# Fitting an antibody to an acyl carrier protein

How does an antibody grip a surface where oily side chains lie beside acidic ones? It must cover the hydrophobic groups without stranding charges away from water. The mostly helical site on this Desulfoluna acyl carrier protein poses that problem.

Target sequence: MTMEPVNTGDQPGKGFDGDNTIAFRKKEIQEALLEFITRNFMVERSDIKLDLSMIDEGIIDSFGLVEIVTFMESAFDMEVADDDMNRDNFGSVLKIVDYIHRQTDTDIPIRAVT

Starting antibody Fv: VH: QVQLQESGPGLVKPSETLSLTCTVSGGSITSKKVQWGWIRQPPGKGLEWIGSILGEDFDNYNPSLKSRVTISVDTSKNQFSLKMNSMTAADTAVYYCARSSFERDGSSYRLIYAIFGYWGQGTLVTVSS VL: QSALTQPPSVSGAPGQRVAISCTGSSANIGAGYGVHWYQQLPRTAPKLLIYGNNKRPSGVPDRFSGSQSGTSASLVITGLQPEDEADYFCQSYDSSLLAQVFGTGTKVTVL

Modelled complex:
Amino acid sequence: MTMEPVNTGDQPGKGFDGDNTIAFRKKEIQEALLEFITRNFMVERSDIKLDLSMIDEGIIDSFGLVEIVTFMESAFDMEVADDDMNRDNFGSVLKIVDYIHRQTDTDIPIRAVT
Amino acid sequence: QVQLQESGPGLVKPSETLSLTCTVSGGSITSKKVQWGWIRQPPGKGLEWIGSILGEDFDNYNPSLKSRVTISVDTSKNQFSLKMNSMTAADTAVYYCARSSFERDGSSYRLIYAIFGYWGQGTLVTVSS
Amino acid sequence: QSALTQPPSVSGAPGQRVAISCTGSSANIGAGYGVHWYQQLPRTAPKLLIYGNNKRPSGVPDRFSGSQSGTSASLVITGLQPEDEADYFCQSYDSSLLAQVFGTGTKVTVL
């Protein structure tokens, strides 16, 4: 992935790369989250259905979800509000990725946490 | 200061459903830092974890009981509840509600799980015809 | 059974040392999620005594200590006192069950 902004310079409609930037950022978030989940819970990526509840699928339980929250707060330099702990935000990997993206600045690097 | 108080019937007939409520004071029931649990103890015997809930949506249960147990939260009353279907004499026990917490273990994301620091006084439920 | 194994009873004279073992498996104690210990005085709710293997909550005397090694844990009471006569339970998370598991319980008798 290139680090420079893509600007179509000669065009009046600058900023048309916004959707690609969001998709790239969400992909970075998803990859960091999946790396943590697979390493921390010792599951394969193929075991994780991105649009399904990991709790309902038996991948993690509510204790594992708190581990994911602790990882998110450190890796993405964010705070998860108590009122945000619900299935709309945490009901699947894709929902968690969307939540992280809404709560964070796209310019902040994802921290590698060991 | 967090306090927990169980309420509900002391006597349940076989095959009926047990319904218990735990009223929480001194703390929010939807805090992400704690979970709310039910633990039971048959007279003269040991402790058995029934299940726990994080917030309103993230409940988990002892596999041996999961098919007949539901834990839920009423945030407007700051209460959580236990429903257990198909009661038998083997379910006669003191039922405790409890609050658990977590701590991070050093530099890893592995948590020290389910530290039950606060307990209700317990309520005896007898299953008898 | 999904219980951690404890001796049914131990006893000691006042001032002596007693130890309570808690034996589990690689899926629970051996997985390193931390072992907790509870004291239950007669006709009362359990009280947290030790958490995370060896940590004492505020208000718990330092004569109570805990340790964990391999798939087993131990609670040690030194300077045994008459008020220590109670039931003691260990607890661990079990990652294969996705469940909390308690020990079978140990009655401590002060002679």
């Amino acid at each position: 992935m290139t680090m420079e902004p893509v600007n179509t310079g000669d065009q009046p409609g600058k900023g048309f790369d916004g959707d690609n930037t969001i998709a790239f950022r969400k992909k970075e978030i998803q990859e960091a989250l999946l790396e943590f989940i697979t390493r921390n819970f010792m599951v394969e990526r193929s075991d994780i259905k991105l649009d399904l509840s990991m709790i309902d699928e038996g991948i993690i339980d509510s204790f594992g979800l708190v581990e994911i929250v602790t990882f998110m707060e450190s890796a993405f330099d964010m705070e998860v509000a108590d009122d945000d702990m619900n299935r709309d935000n945490f009901g699947s990997v894709l929902k968690i990725v969307d939540y992280i993206h809404r709560q964070t600045d796209t310019d902040i690097p994802i921290r590698a946490v060991t | 200061q967090v306090q927990l108080q169980e309420s509900g019937p002391g006597l349940v007939k076989p095959s009926e459903t047990l319904s218990l409520t735990c009223t929480v004071s001194g703390g929010s029931i939807t805090s992400k830092k704690v979970q709310w649990g039910w633990i039971r103890q048959p007279p003269g015997k040991g402790l058995e974890w029934i299940g726990s809930i994080l917030g309103e949506d993230f409940d988990n249960y002892n596999p041996s009981l999961k098919s007949r147990v539901t834990i839920s939260v009423d945030t407007s009353k700051n209460q959580f509840s236990l429903k257990m279907n198909s009661m038998t004499a083997a379910d006669t026990a003191v039922y405790y509600c409890a609050r658990s917490s977590f701590e991070r273990d050093g530099s890893s994301y592995r948590l020290i799980y389910a530290i039950f620091g606060y307990w209700g006084q317990g309520t005896l439920v007898t299953v008898s015809s | 059974q999904s219980a951690l194994t404890q001796p049914p009873s131990v006893s000691g004279a006042p001032g002596q040392r007693v130890a309570i073992s808690c034996t589990g498996s690689s899926a629970n104690i051996g997985a390193g999620y931390g072992v907790h210990w509870y004291q239950q005085l007669p006709r009362t709710a359990p009280k947290l005594l030790i958490y995370g293997n060896n940590k004492r909550p505020s208000g718990v005397p330092d004569r109570f200590s805990g340790s964990q090694s391999g798939t087993s844990a131990s609670l040690v009471i030194t300077g045994l006192q008459p008020e220590d006569e109670a039931d003691y339970f260990c607890q661990s998370y079990d990652s294969s069950l996705l469940a909390q598991v308690f020990g079978t319980g140990t009655k401590v008798t002060v002679l």

Binder residues are marked HC (heavy chain) or LC (light chain), and unmarked residues belong to the target. Numbering runs sequentially along each chain. All structures and outcomes here are model predictions, untested by experiment.

## HC F58T/HC Y109N/LC L98Q

HC Phe58 lies against Ile55, Leu65, Met85, Asn86, Arg87 and Phe90. HC Tyr109 covers Phe36, Thr70 and Phe71, while LC Leu98 grazes Gly58 and Asp61.

Predicted binding by this variant falls far behind that of the starting design. The model cannot place it reliably, perhaps because small polar groups cannot replace two well-packed rings.

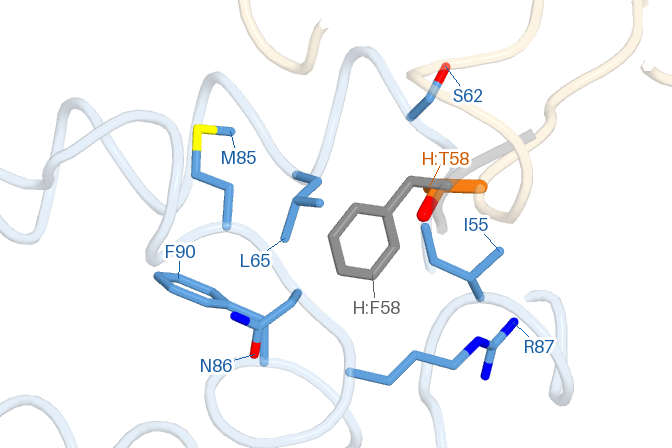
HC F58T near Ile55, Leu65, Met85 and Phe90, with the old side chain gray, the new one orange and target residues blue. Only one of the repeated predictions is pictured each time, with dashes for its possible hydrogen bonds; the text goes by what most predictions agree on, which may be fewer bonds.

## HC F102Y/HC L111F

In CDR-H3, HC Phe102 touches Val66, and HC Leu111 touches Val66 and Glu67.

Built from the starting design, this variant is the stronger predicted binder and is carried forward. HC Tyr102 stays on Val66, while HC Phe111 also reaches Thr70. Wider coverage of the helix may explain the gain, though either replacement could contribute.

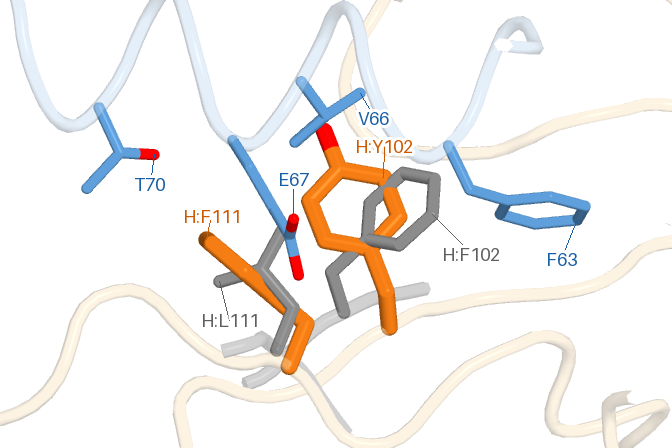
HC L111F and HC F102Y beside Val66, Glu67 and Thr70.

## HC F58Y/HC R110Y

HC Phe58 occupies its largely hydrophobic patch, and HC Arg110 only brushes Glu67.

The prediction is a much poorer binder than the best design so far. No dependable pose emerges. A hydroxyl may suit the patch badly, or the lost positive charge may matter.

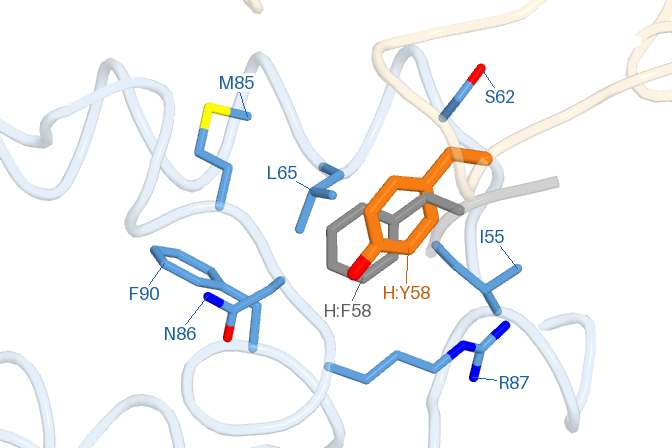
HC F58Y among Ile55, Leu65, Met85 and Phe90.

## HC Q35H/HC S108T

Consider HC Gln35, which hydrogen-bonds to Ser62 and touches Phe63, and HC Ser108, which has no lasting contact.

Replacing them helps predicted binding, and both changes are kept. HC His35 retains both contacts and also packs against Ser62, while HC Thr108 stays clear of the target. A polar ring plausibly suits this mixed spot, although its effect is not isolated.

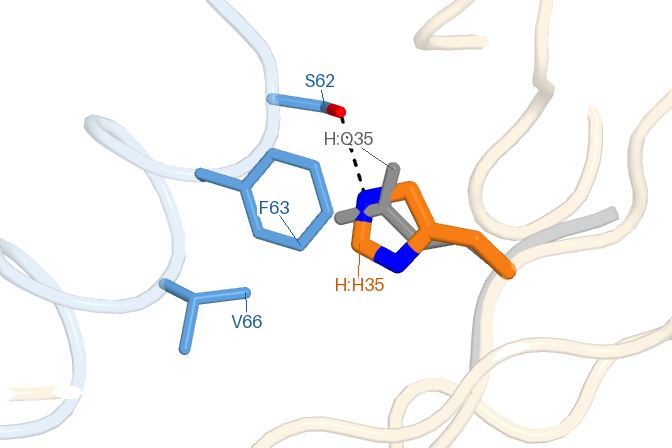
HC Q35H beside Ser62 and Phe63.

## HC R104S/HC Y113E/LC L98K

HC Tyr113 rests on Phe63 and hydrogen-bonds to Glu67. HC Arg104 skims Thr70, and LC Leu98 touches Asp61.

Modelled binding trails far behind that of the best design so far. HC Glu113 still meets Phe63 but brings negative charge close to Glu67, a likely repulsion. The other two new residues make no steady contact.

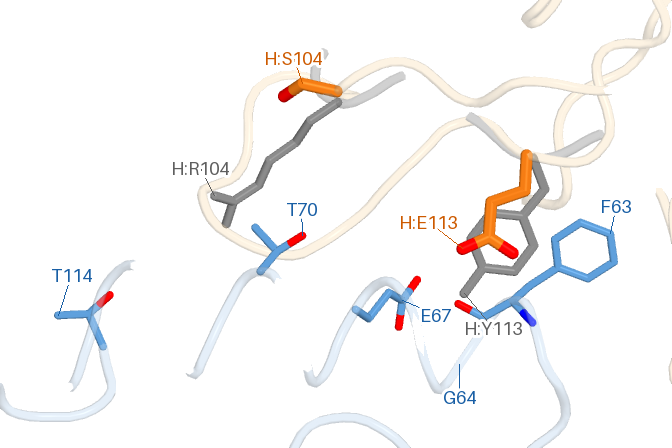
HC Y113E and HC R104S near Phe63, Glu67 and Thr70.

## HC F58Y/HC Y113M

HC Phe58 contacts Ile55, Leu65, Met85 and Asn86, while HC Tyr113 spans Phe63 and Glu67.

This variant is expected to be much the weaker binder. HC Tyr58 hydrogen-bonds to the backbone from Met85 to Arg87, but HC Asp57 loses its hold there. HC Met113 keeps the packing without the bond to Glu67. New hydrogen bonds may simply be displacing useful contacts.

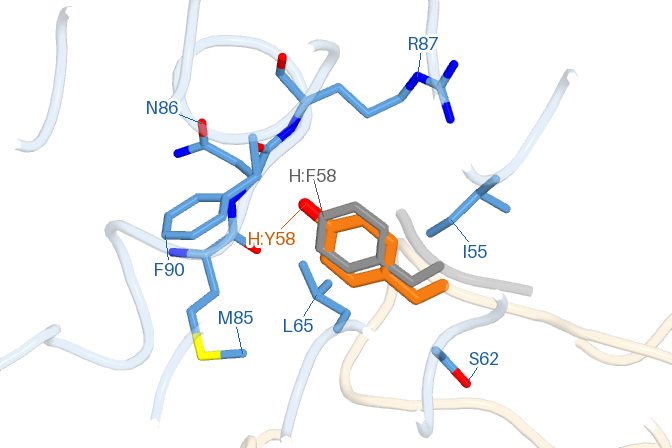
HC F58Y near Met85, Asn86 and Arg87.

## HC Y113K/HC A114V

HC Tyr113 and HC Ala114 both touch Phe63, and the tyrosine also bonds to Glu67.

The result is likely a far poorer binder than the best design so far. HC Lys113 forms a salt bridge with Glu67 but leaves Phe63, which HC Val114 still touches. The bridge may not repay the lost packing, or valine may be too bulky.

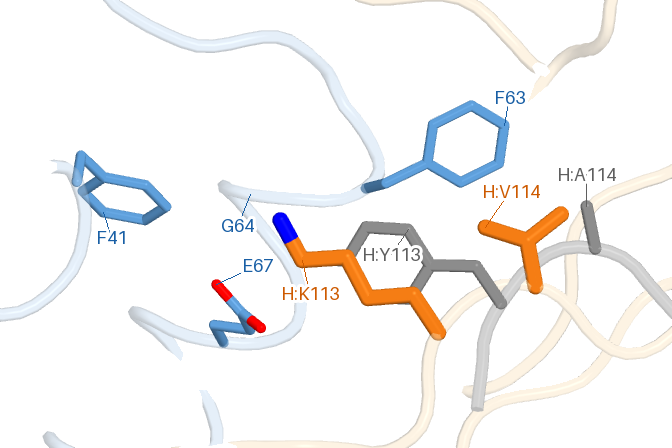
HC Y113K and HC A114V beside Phe63 and Glu67.

## HC Y102M/LC Y33I/LC L98M

Take HC Tyr102 on Phe63 and Val66, LC Tyr33 just reaching Glu67, and LC Leu98 on Asp61.

Replacing them leaves predicted binding about unchanged, so none is kept. HC Met102 preserves both contacts, LC Ile33 makes no stable one, and LC Met98 moves to Ile60. These positions appear fairly tolerant.

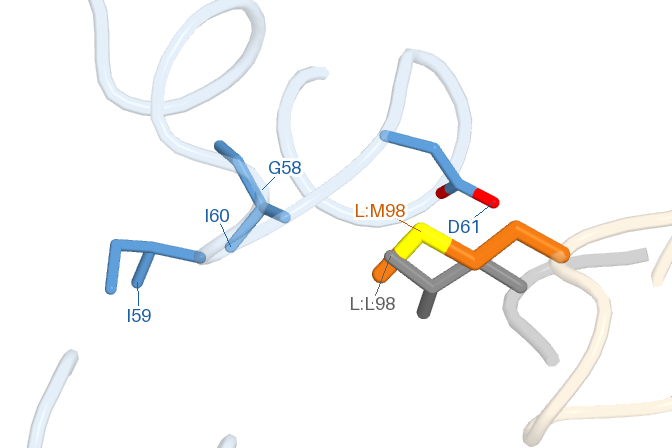
LC L98M near Ile60 and Asp61.

## HC K33Y/HC F58S/LC Y93Q

HC Lys33 pairs with Asp82, HC Phe58 sits against Leu65 and Met85, and LC Tyr93 packs against and hydrogen-bonds to Asp61.

Computed binding drops far below that of the best design so far. The pose is uncertain, so blame is hard to assign, but two rings and a salt bridge are removed together.

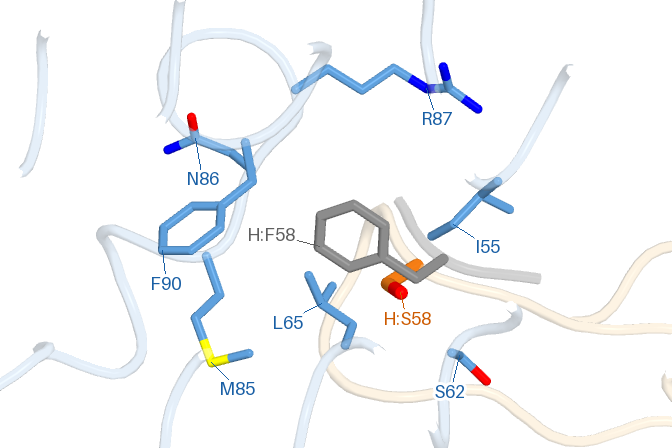
HC F58S among Ile55, Leu65, Met85 and Phe90.

## HC L54I/HC Y102F/HC A114M

HC Leu54 touches Ser62, HC Tyr102 touches Phe63 and Val66, and HC Ala114 touches Phe63.

This variant is predicted to be a far weaker binder than its parent. HC Ile54 shifts to Met85, HC Phe102 loses Phe63, and HC Met114 stays on it. As with valine, crowding at HC position 114 is possible but unproven.

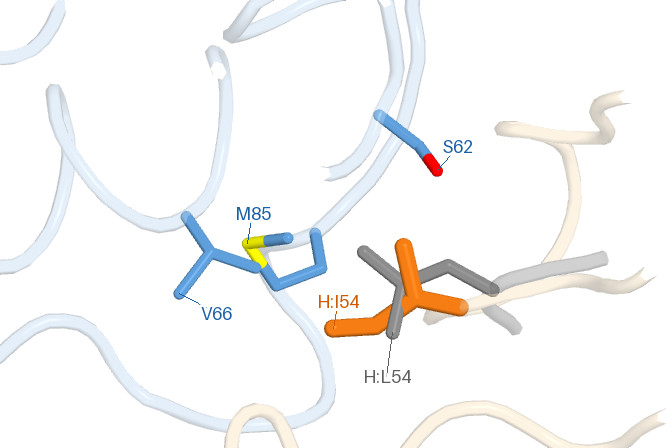
HC L54I near Ser62, Val66 and Met85.

## HC K32P/LC Y33T

HC Lys32 packs on Asp82 and Met85 and hydrogen-bonds to Asp82, partly through its own backbone. LC Tyr33 lightly touches Glu67.

The pair likely gives a poorer binder than the best design so far. HC Pro32 packs on Val80 and Met85, and LC Thr33 loses contact. Proline has neither a backbone NH nor a charge to offer Asp82, which may account for the decline.

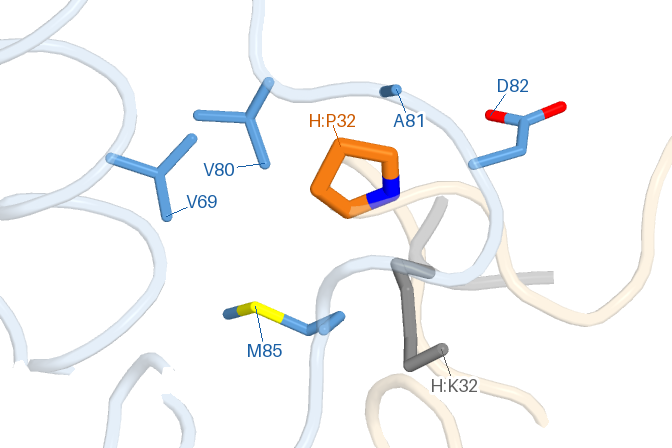
HC K32P beside Val80, Asp82 and Met85.

## HC R104I/LC Y93S

Now consider HC Arg104, at the fringe near Thr70, and LC Tyr93, which lies against Asp61.

Replacing them hurts predicted binding badly. HC Ile104 still grazes Thr70, but LC Ser93 no longer reaches the target. Losing the ring is a plausible cause, as is losing positive charge near an acidic surface.

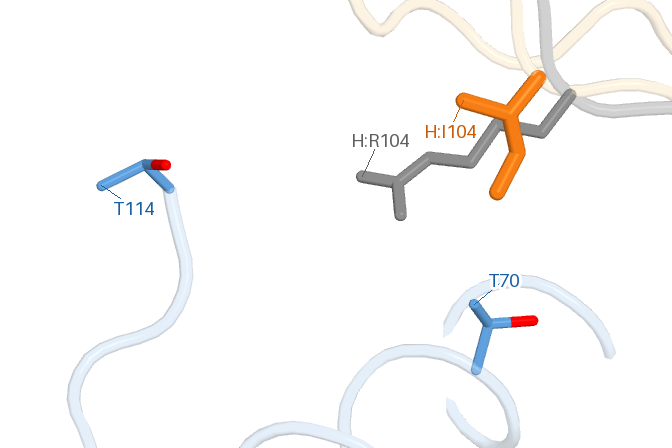
HC R104I near Thr70 and Thr114.

## HC D59Y/HC F111V/HC Y113S

HC Asp59 brushes Ile55 and Arg87, HC Phe111 covers Glu67 and Thr70, and HC Tyr113 engages Phe63 and Glu67.

Expected binding falls well short of that of the best design so far. HC Tyr59 remains peripheral and HC Val111 keeps both neighbors, but HC Ser113 loses Glu67 and scarcely meets Phe63. Serine is probably too short.

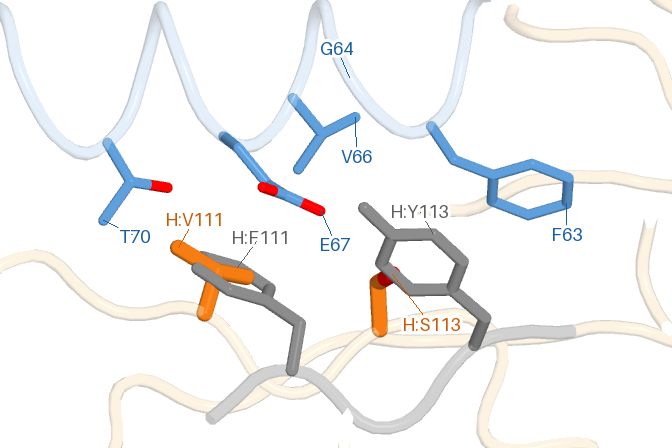
HC F111V and HC Y113S beside Phe63, Glu67 and Thr70.

## HC D57N/LC Y93F

HC Asp57 lies on Asn86 and Arg87, hydrogen-bonding to the latter. LC Tyr93 bonds to Asp61.

This variant is predicted to be neither stronger nor weaker, and is set aside. HC Asn57 keeps the packing and one backbone bond, while LC Phe93 still covers Asp61. Both the charge and the hydroxyl seem dispensable.

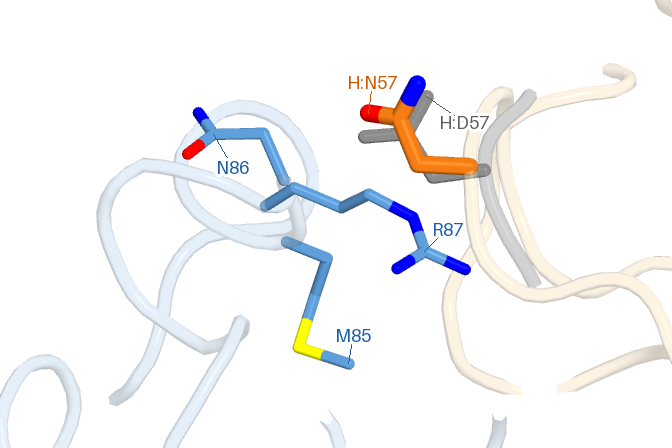
HC D57N beside Asn86 and Arg87.

## HC G55L/HC D59P/HC Y113R

HC Gly55 has no regular contact, HC Asp59 grazes Ile55 and Arg87, and HC Tyr113 engages Phe63 and Glu67.

This is likely a better binder than the best design so far, and all three replacements are kept. HC Leu55 reaches Met85, and HC Pro59 stays marginal. HC Arg113 forms salt bridges with both Asp61 and Glu67 and, unlike lysine, keeps Phe63. Its flat, charged end plausibly serves both purposes, though the credit cannot be divided among the three.

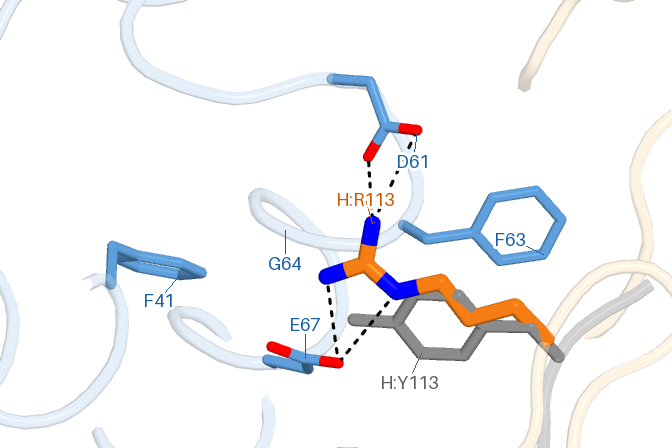
HC Y113R beside Asp61, Phe63 and Glu67.

## What this target wants

The best design overall carries HC Q35H/G55L/D59P/F102Y/S108T/L111F/Y113R. It has a confidently modelled interface and is predicted to bind far better than the start.

Its sequence: VH: QVQLQESGPGLVKPSETLSLTCTVSGGSITSKKVHWGWIRQPPGKGLEWIGSILLEDFPNYNPSLKSRVTISVDTSKNQFSLKMNSMTAADTAVYYCARSSYERDGSTYRFIRAIFGYWGQGTLVTVSS VL: QSALTQPPSVSGAPGQRVAISCTGSSANIGAGYGVHWYQQLPRTAPKLLIYGNNKRPSGVPDRFSGSQSGTSASLVITGLQPEDEADYFCQSYDSSLLAQVFGTGTKVTVL

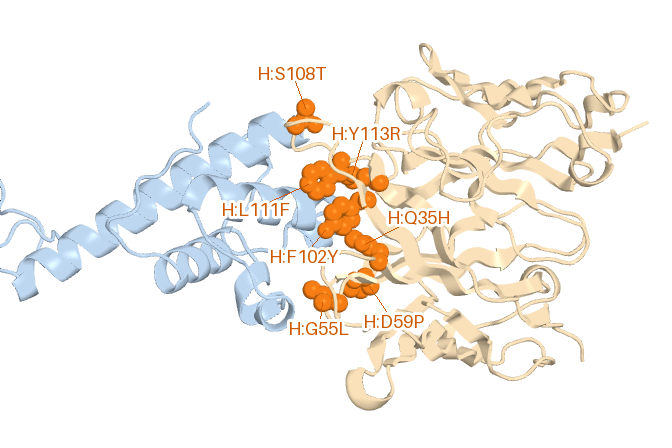
The final complex, with the target pale blue, the binder pale orange and changed side chains as orange spheres.

The predictions favor broad nonpolar contact, supplied by HC Phe58 against Ile55, Leu65, Met85 and Phe90, and by HC Tyr109 against Phe36 and Phe71. HC Tyr102 and HC Phe111 cover Val66, HC Leu55 adds packing on Met85, and a ring at LC position 93 covers Asp61.

Polar groups fare best when they also pack: HC His35 at Ser62, HC Lys32 at Asp82, and HC Arg113 on Phe63 between Asp61 and Glu67.

The same predictions argue against replacing HC Phe58, even with tyrosine, and against enlarging HC Ala114, placing proline at HC position 32, or putting a short or acidic side chain at HC position 113. Because every design combines replacements, each of these preferences remains an inference.